Client: How does a binder cover a surface where exposed aromatic rings lie among lysines, arginines and glutamates, without leaving those charges stranded? My target is a DUF4251 domain-containing protein from Bacteroidota, and the binder is a helical miniprotein of 81 residues.

Target: MKKLILTSALLFFTISIYAQTQLKNFDQLMNALKAGKDVRAVIHYGKCELYSEGVKEDKSPDAIGGMKFDTYEYFDSSVFKGKIPSFVTTSQTVLINHPKYGYVFNYVKIKIRIDGSVEISARYLKQKKFSSRYKVVMDETFKGKINDGSNDGAIFFYSN

Starting binder: SELERRFIASAESIVRNNDEQTAAEKIRPAVIEFFRLEAAESGEKTPAEARRDADYFLRAAFAENNNMQEALDVLERLLLR

A model of the two together, with the target as the first chain:
Amino acid sequence: MKKLILTSALLFFTISIYAQTQLKNFDQLMNALKAGKDVRAVIHYGKCELYSEGVKEDKSPDAIGGMKFDTYEYFDSSVFKGKIPSFVTTSQTVLINHPKYGYVFNYVKIKIRIDGSVEISARYLKQKKFSSRYKVVMDETFKGKINDGSNDGAIFFYSN
Amino acid sequence: SELERRFIASAESIVRNNDEQTAAEKIRPAVIEFFRLEAAESGEKTPAEARRDADYFLRAAFAENNNMQEALDVLERLLLR
């Protein structure tokens, strides 16, 4: 009896340590970021609308990705005289050796607006030799919404 | 305003006549000049304040849009409507 109770208590404690909080709207997301919490996105690309080179595609890849907010920037609607809603962005750029394009910068930006809309911009940037110039060799935009636990939103946000 | 219309016309020309990277490079000084002239006309901001506001606006515009034509379309709606 005491061993079983202790084992059950340890199991509950262990589960609590690994628990994450889903951020279900823009305000919850911003509150977590302002509090300095670790925020992660889980992206269901198959539930997004895909635009390739500005052209809407019939379908999006059935894939799941993740991205951590290592940095972010918040822009208040006042920047655009209240005509564009407030939004927050995060981005990453990683040098990769692509099988087709060779060495490219893999640029990913996530933009979240206060209405819960989310845009994910992905680009491969091929740097020209001995130059700060680059060529965009891939340009994809995925459009979705924050998942709020009850909608079919493509992008889940979590904090610790 | 006439200043806003002149700026949008200049921005349209820049975006139409250049690749995206060049358009971004040319848009920067055009926006800086627009904010400078707006501050001079109103008298409400120093040149340093106008420059800081222009820089912040540019960061926001590039963060909001990845495509210069999309950014221009948004700017037209913000400034002319």
């Amino acid at each position: 009896m005491k061993k079983l109770i202790l084992t059950s208590a340890l199991l509950f404690f262990t589960i609590s340590i690994y628990a994450q909080t889903q951020l279900k709207n823009f305000d919850q997301l911003m509150n977590a970021l302002k509090a300095g919490k670790d925020v992660r996105a889980v992206i269901h690309y198959g539930k997004c609308e895909l635009y390739s080179e500005g052209v809407k595609e019939d379908k999006s890849p059935d894939a799941i990705g993740g991205m951590k907010f290592d940095t972010y920037e918040y822009f208040d609607s006042s920047v655009f005289k209240g005509k564009i809603p407030s939004f927050v962005t995060t981005s990453q750029t990683v040098l990769i050796n692509h099988p087709k394009y060779g060495y490219v910068f893999n640029y990913v930006k996530i933009k979240i607006r206060i209405d819960g809309s989310v845009e994910i911009s992905a680009r491969y940037l091929k740097q020209k030799k001995f130059s700060s110039r680059y060529k965009v060799v891939m340009d994809e935009t995925f459009k979705g919404k924050i998942n709020d636990g009850s909608n079919d939103g493509a992008i889940f946000f979590y904090s610790n | 305003s006439e200043l806003e219309r002149r700026f949008i016309a200049s921005a349209e020309s820049i975006v139409r006549n250049n690749d995206e990277q060049t358009a971004a490079e040319k848009i920067r000084p055009a926006v800086i000049e627009f904010f400078r002239l707006e501050a001079a006309e109103s008298g409400e901001k120093t040149p340093a304040e106008a420059r800081r506001d222009a820089d912040y606006f540019l960061r926001a515009a590039f963060a909001e849009n990845n495509n210069m034509q999309e950014a221009l379309d948004v700017l037209e709606r913000l400034l002319l409507r």

Consultant: Every structure and outcome I describe is computed, not measured. Each variant is compared with the parent, meaning the best design so far.

Client: Does L to Y at position 79, in binder helix 4, improve binding?

Consultant: Yes, greatly, in the prediction, and this variant becomes the parent. L79 only grazes the target's K81, whereas Y79 rests against it. The broad ring plausibly suits the lysine's hydrocarbon stem. The gain comes despite losses elsewhere, including the salt bridge from binder E20 to target R123.

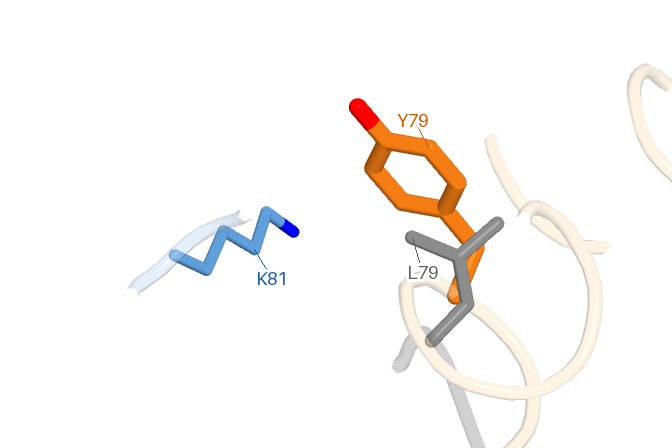
L to Y at position 79 beside target K81, with the old side chain gray, the new one orange and target residues blue. Each close-up shows one of several predicted models, with close polar atoms joined by dashes; the text goes by what most predictions agree on, which may be fewer bonds.

Client: Would Q to Y at position 21, T to E at 22 and Y to Q at 79 together compromise the binder's hold?

Consultant: Yes, a severe loss is expected. In the parent's helix 2, Q21 hydrogen-bonds to the target backbone at S132 and Y134, and T22 to target R133. The ring against target K81 is also removed. The variant cannot be placed reliably, so its contacts are unknown and no single mutation takes the blame.

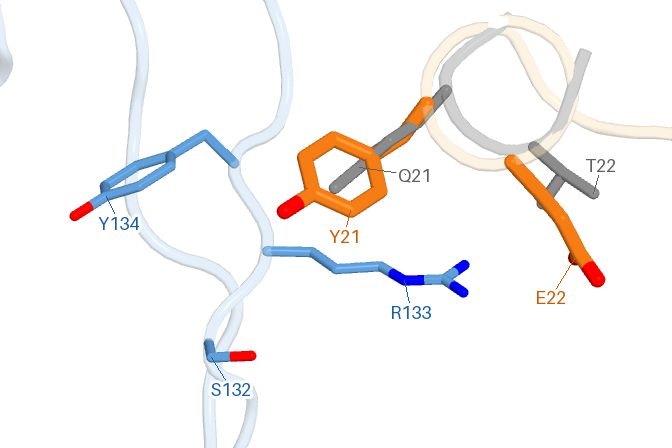
Q to Y at position 21 and T to E at 22, with target S132, R133 and Y134.

Client: How does N to Q at position 66 affect the thermodynamic favourability of binding?

Consultant: It is predicted to go down. From the loop after helix 3, N66 hydrogen-bonds to target K109 and E119 and, through its backbone, to R123. Q66 merely brushes K109 and R123. The extra methylene probably carries the amide out of register.

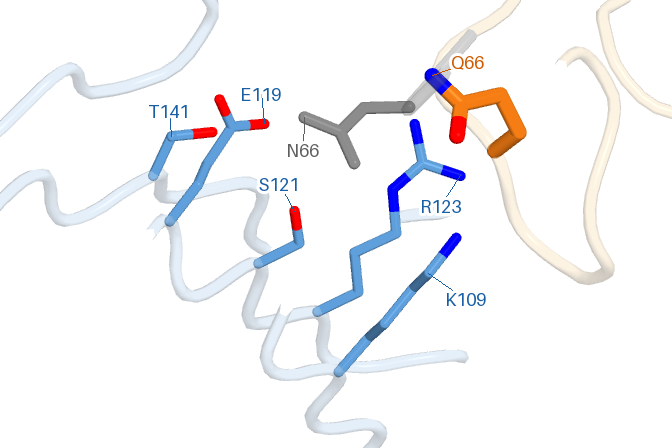
N to Q at position 66, with target K109, E119, S121 and R123.

Client: With L to V at position 78, would you call the binder stronger or weaker?

Consultant: Neither; modelled binding is comparable, so the parent stays. In helix 4, L78 lies against target F80 and K83. Valine keeps both and adds K81, suggesting that a smaller hydrophobe suffices.

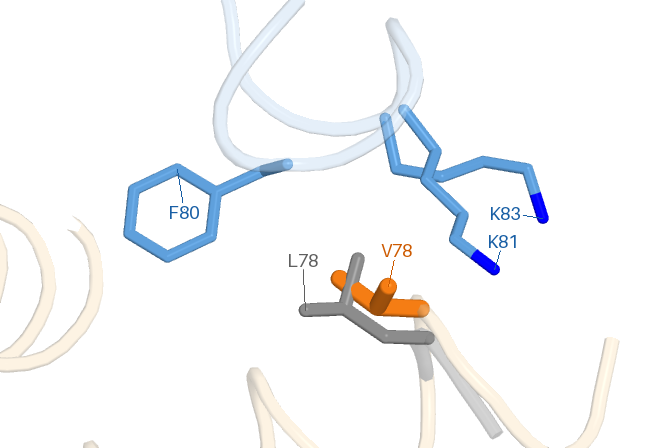
L to V at position 78, with target F80, K81 and K83.

Client: Is a variant with Y to V at position 56, R to H at 59 and L to V at 78 better, worse or the same?

Consultant: Far worse, by prediction. In helix 3, V56 still touches target V79 but loses tyrosine's contact with F75 and hydrogen bond to the Y74 backbone. H59 stays against target F75, but arginine's salt bridge to E73 becomes a hydrogen bond. Since V78 alone is neutral, I suspect the helix 3 mutations, without being able to separate them.

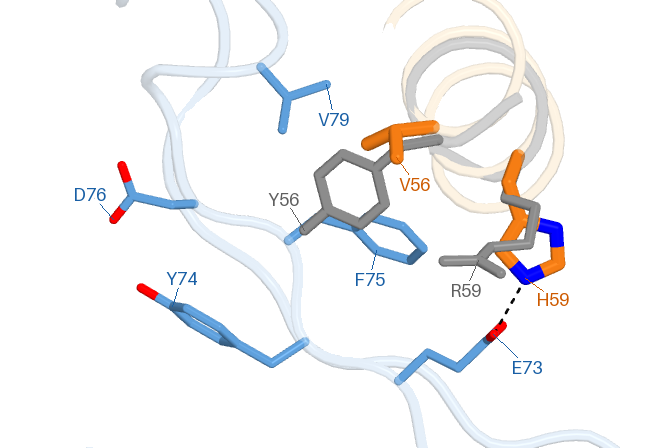
Y to V at position 56 and R to H at 59, with target E73, Y74, F75 and V79.

Client: Relative to the parent, would Q to I at position 21 raise or lower binding?

Consultant: It is expected to lower it. Isoleucine still meets target Y134 but loses contact with R133, and its side chain cannot hydrogen-bond to the S132 and Y134 backbone. Nearby, binder D19 switches its salt bridge from target R133 to K128.

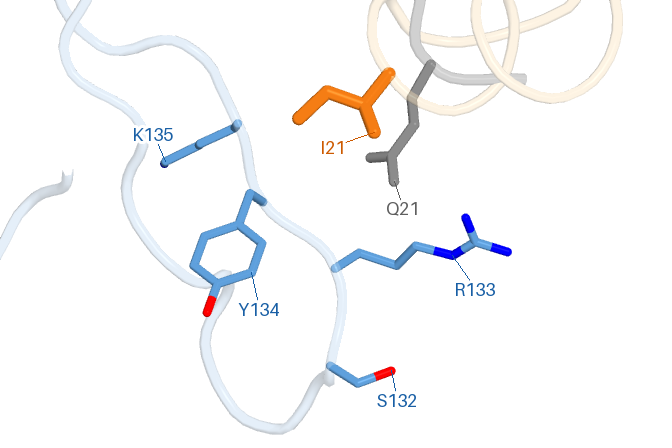
Q to I at position 21, with target S132, R133, Y134 and K135.

Client: Does Q to V at position 21 improve binding?

Consultant: No, predicted binding is much worse. Valine also forfeits glutamine's hydrogen bonds and hardly reaches target Y134, which may be why it fares worse than the longer isoleucine.

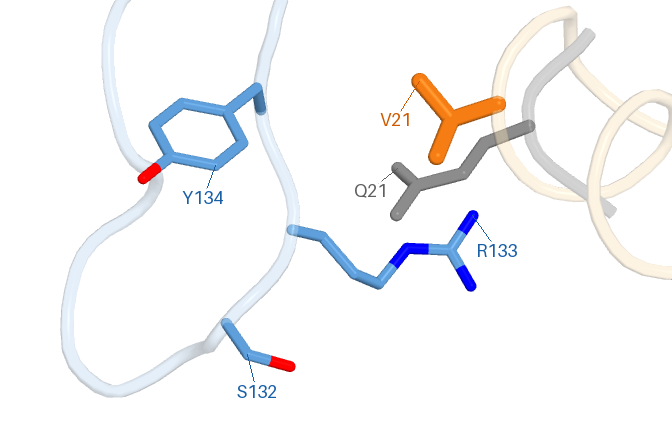
Q to V at position 21, with target S132, R133 and Y134.

Client: Would Q to E at position 21 compromise the hold?

Consultant: Yes, badly, as modelled. Glutamate keeps the hydrogen bond to the target's Y134 backbone and gains a salt bridge with R133, but loses the bond to S132. Glutamine can donate a hydrogen bond, unlike glutamate, isoleucine or valine, and that seems to matter more here than matching charge.

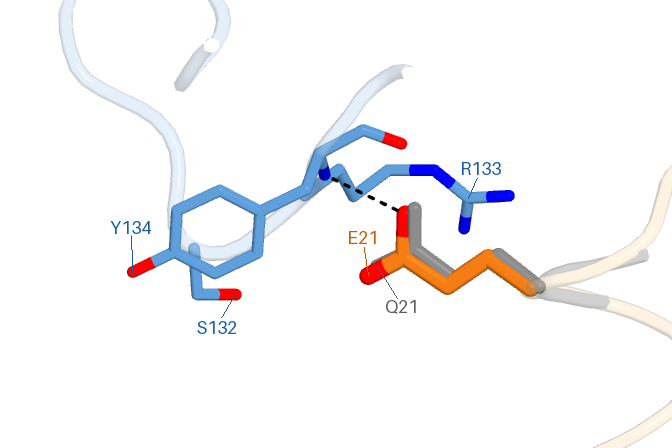
Q to E at position 21, with target S132, R133 and Y134.

Client: What does E to W at position 64, in helix 3, do to the favourability of binding?

Consultant: Computed favourability drops sharply. E64 lies against target F80, I84 and F87 and forms salt bridges with K111 and R113. Tryptophan sits instead by target E73, T89, T90 and S91, while binder A63 loses F75 and F87. The bulky indole apparently forces a different pose.

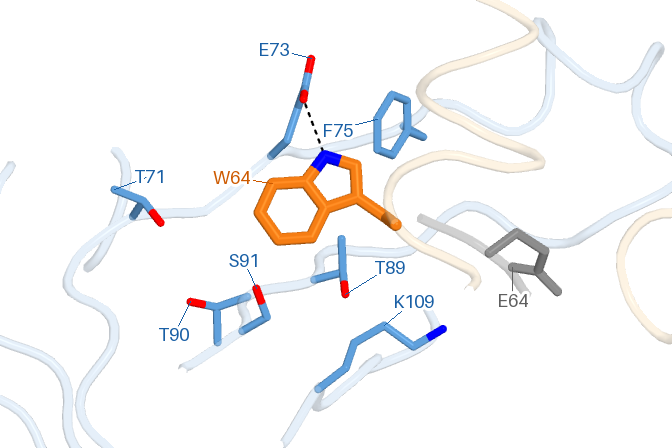
E to W at position 64, with the old binder laid onto the new pose near target E73, T89, T90 and S91.

Client: Would A to Q at position 63 make a stronger or weaker binder?

Consultant: Weaker, the prediction says. This helix 3 alanine nestles against target F75, F87 and T89. Glutamine keeps the backbone hydrogen bond to target K109 and adds a bond to T89, but loses F87. A methyl group probably fits this aromatic patch better than a long polar chain.

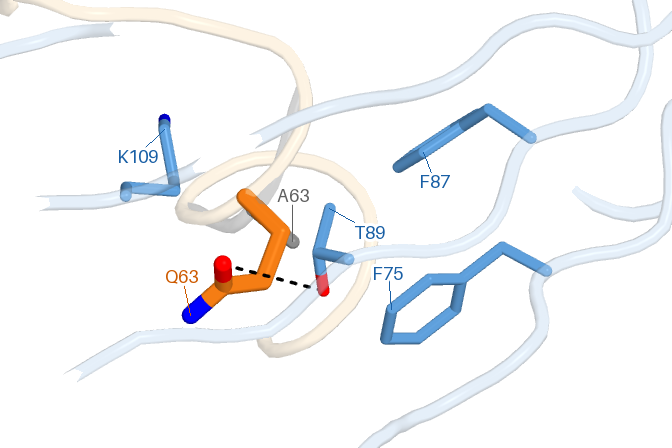
A to Q at position 63, with target F75, F87, T89 and K109.

Client: Is N to W at position 66 better than the parent, worse or the same?

Consultant: Much worse in predicted binding. Tryptophan reaches target Y107 and L125 and lies along R123, but gives up asparagine's hydrogen bonds to K109 and E119. Binder E64 and E70 also end up near the like charges of target E73 and E119. As with glutamine, losing the compact polar network is a likely cause.

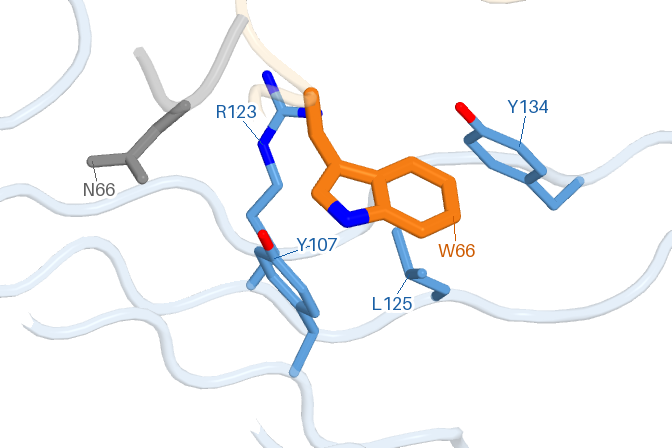
N to W at position 66, with the old binder laid onto the new pose near target Y107, R123 and L125.

Client: Would A to L at position 60, F to Y at 62 and N to Q at 65 raise or lower binding?

Consultant: Together they are expected to lower it greatly. In the parent, A60 tucks against target F75, V79 and F80, F62 skims K109, and the N65 backbone bonds to that lysine. No dependable pose emerges for the variant. Leucine might crowd the aromatic patch, but nothing isolates that mutation.

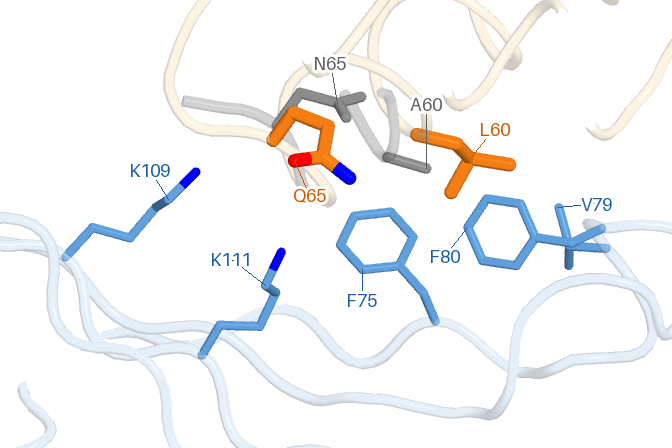
A to L at position 60 and N to Q at 65, with target F75, V79, F80 and K109.

Client: Does E to Y at position 64 improve binding?

Consultant: No, it is predicted to be roughly neutral, so E64 stays. Tyrosine keeps the contacts with target F80, I84 and F87 and the backbone bond to K111. Packing against K111 and a hydrogen bond to R113 replace the salt bridges. Unlike tryptophan it stays in place, so fit may count for more than charge.

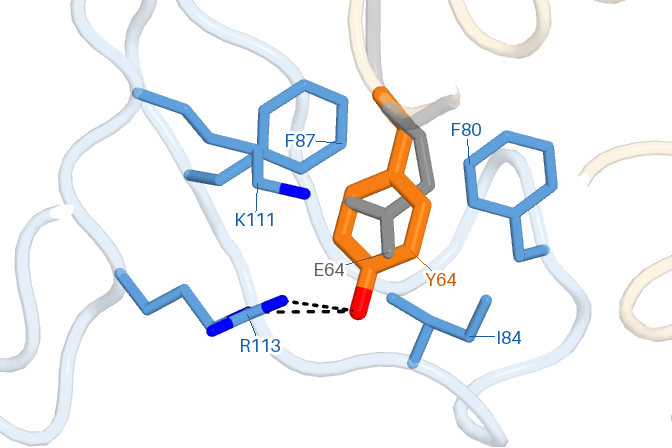
E to Y at position 64, with target F80, I84, F87, K111 and R113.

Client: Would N to T at position 65 compromise the hold?

Consultant: Unlikely; the modelled hold tightens, and T65 joins Y79 in the parent. Either loop residue bonds to target K109 through its backbone, and hydrogen bonds from binder Y56 and R77 are lost. The contacts don't explain the gain.

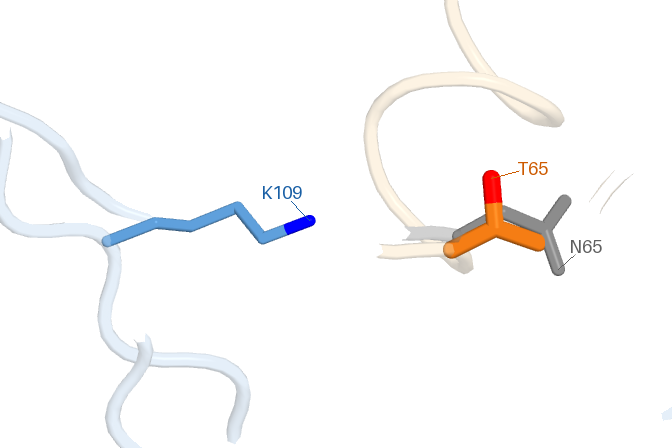
N to T at position 65, with target K109.

Client: How does favourability respond to A to L at position 61, L to V at 78 and R to G at 81?

Consultant: It goes up in the prediction, and all three mutations are kept. In helix 3, L61 meets target F80 as alanine does, perhaps covering more of the ring. V78 keeps target F80 and trades K83 for K81, while the binder's terminal residue only grazes K83 either way. Binder Y56 regains its bond to the target's Y74 backbone. The credit belongs to the set.

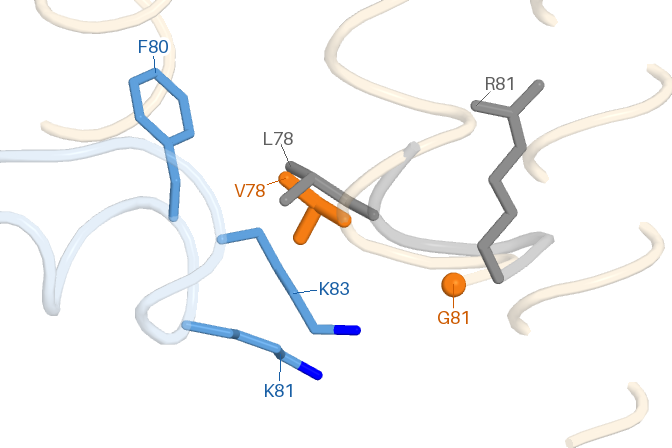
L to V at position 78 and R to G at 81, with target F80, K81 and K83.

Client: Which design is best overall?

Consultant: That variant, carrying L61, T65, V78, Y79 and G81. It is predicted to bind far better than the start, with a confidently modelled interface.

Its sequence: SELERRFIASAESIVRNNDEQTAAEKIRPAVIEFFRLEAAESGEKTPAEARRDADYFLRALFAETNNMQEALDVLERVYLG

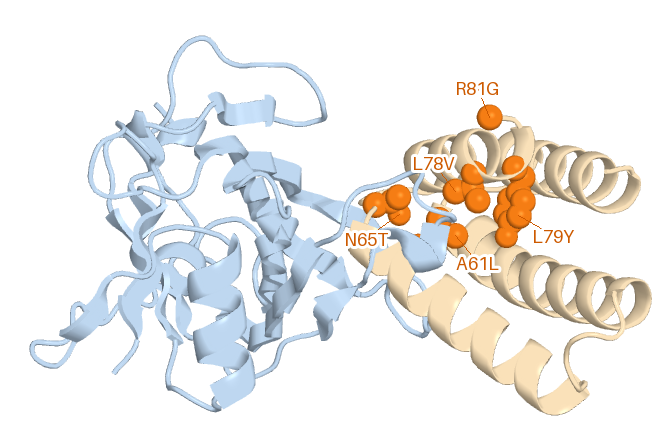
The whole final complex, with the target pale blue, the binder pale orange and side chains that differ from the start as orange spheres.

Client: What does this target want from a binder?

Consultant: The predictions favor helix 3 lying across the target's F75, V79, F80 and F87, with small alanines at binder positions 60 and 63, flanked by Y56, R59 and L61. Position 64 takes glutamate or tyrosine, which combine packing with a polar tip. In helix 4, they favor leucine or valine at 78 and tyrosine at 79, against target K81.

Around that core, they favor precisely sized polar residues: glutamine at 21 for the target backbone, threonine at 65, and asparagine at 66 for target K109 and E119. They argue against aliphatic or acidic residues at 21, glutamine at 63 or 66, and tryptophan at 64 or 66.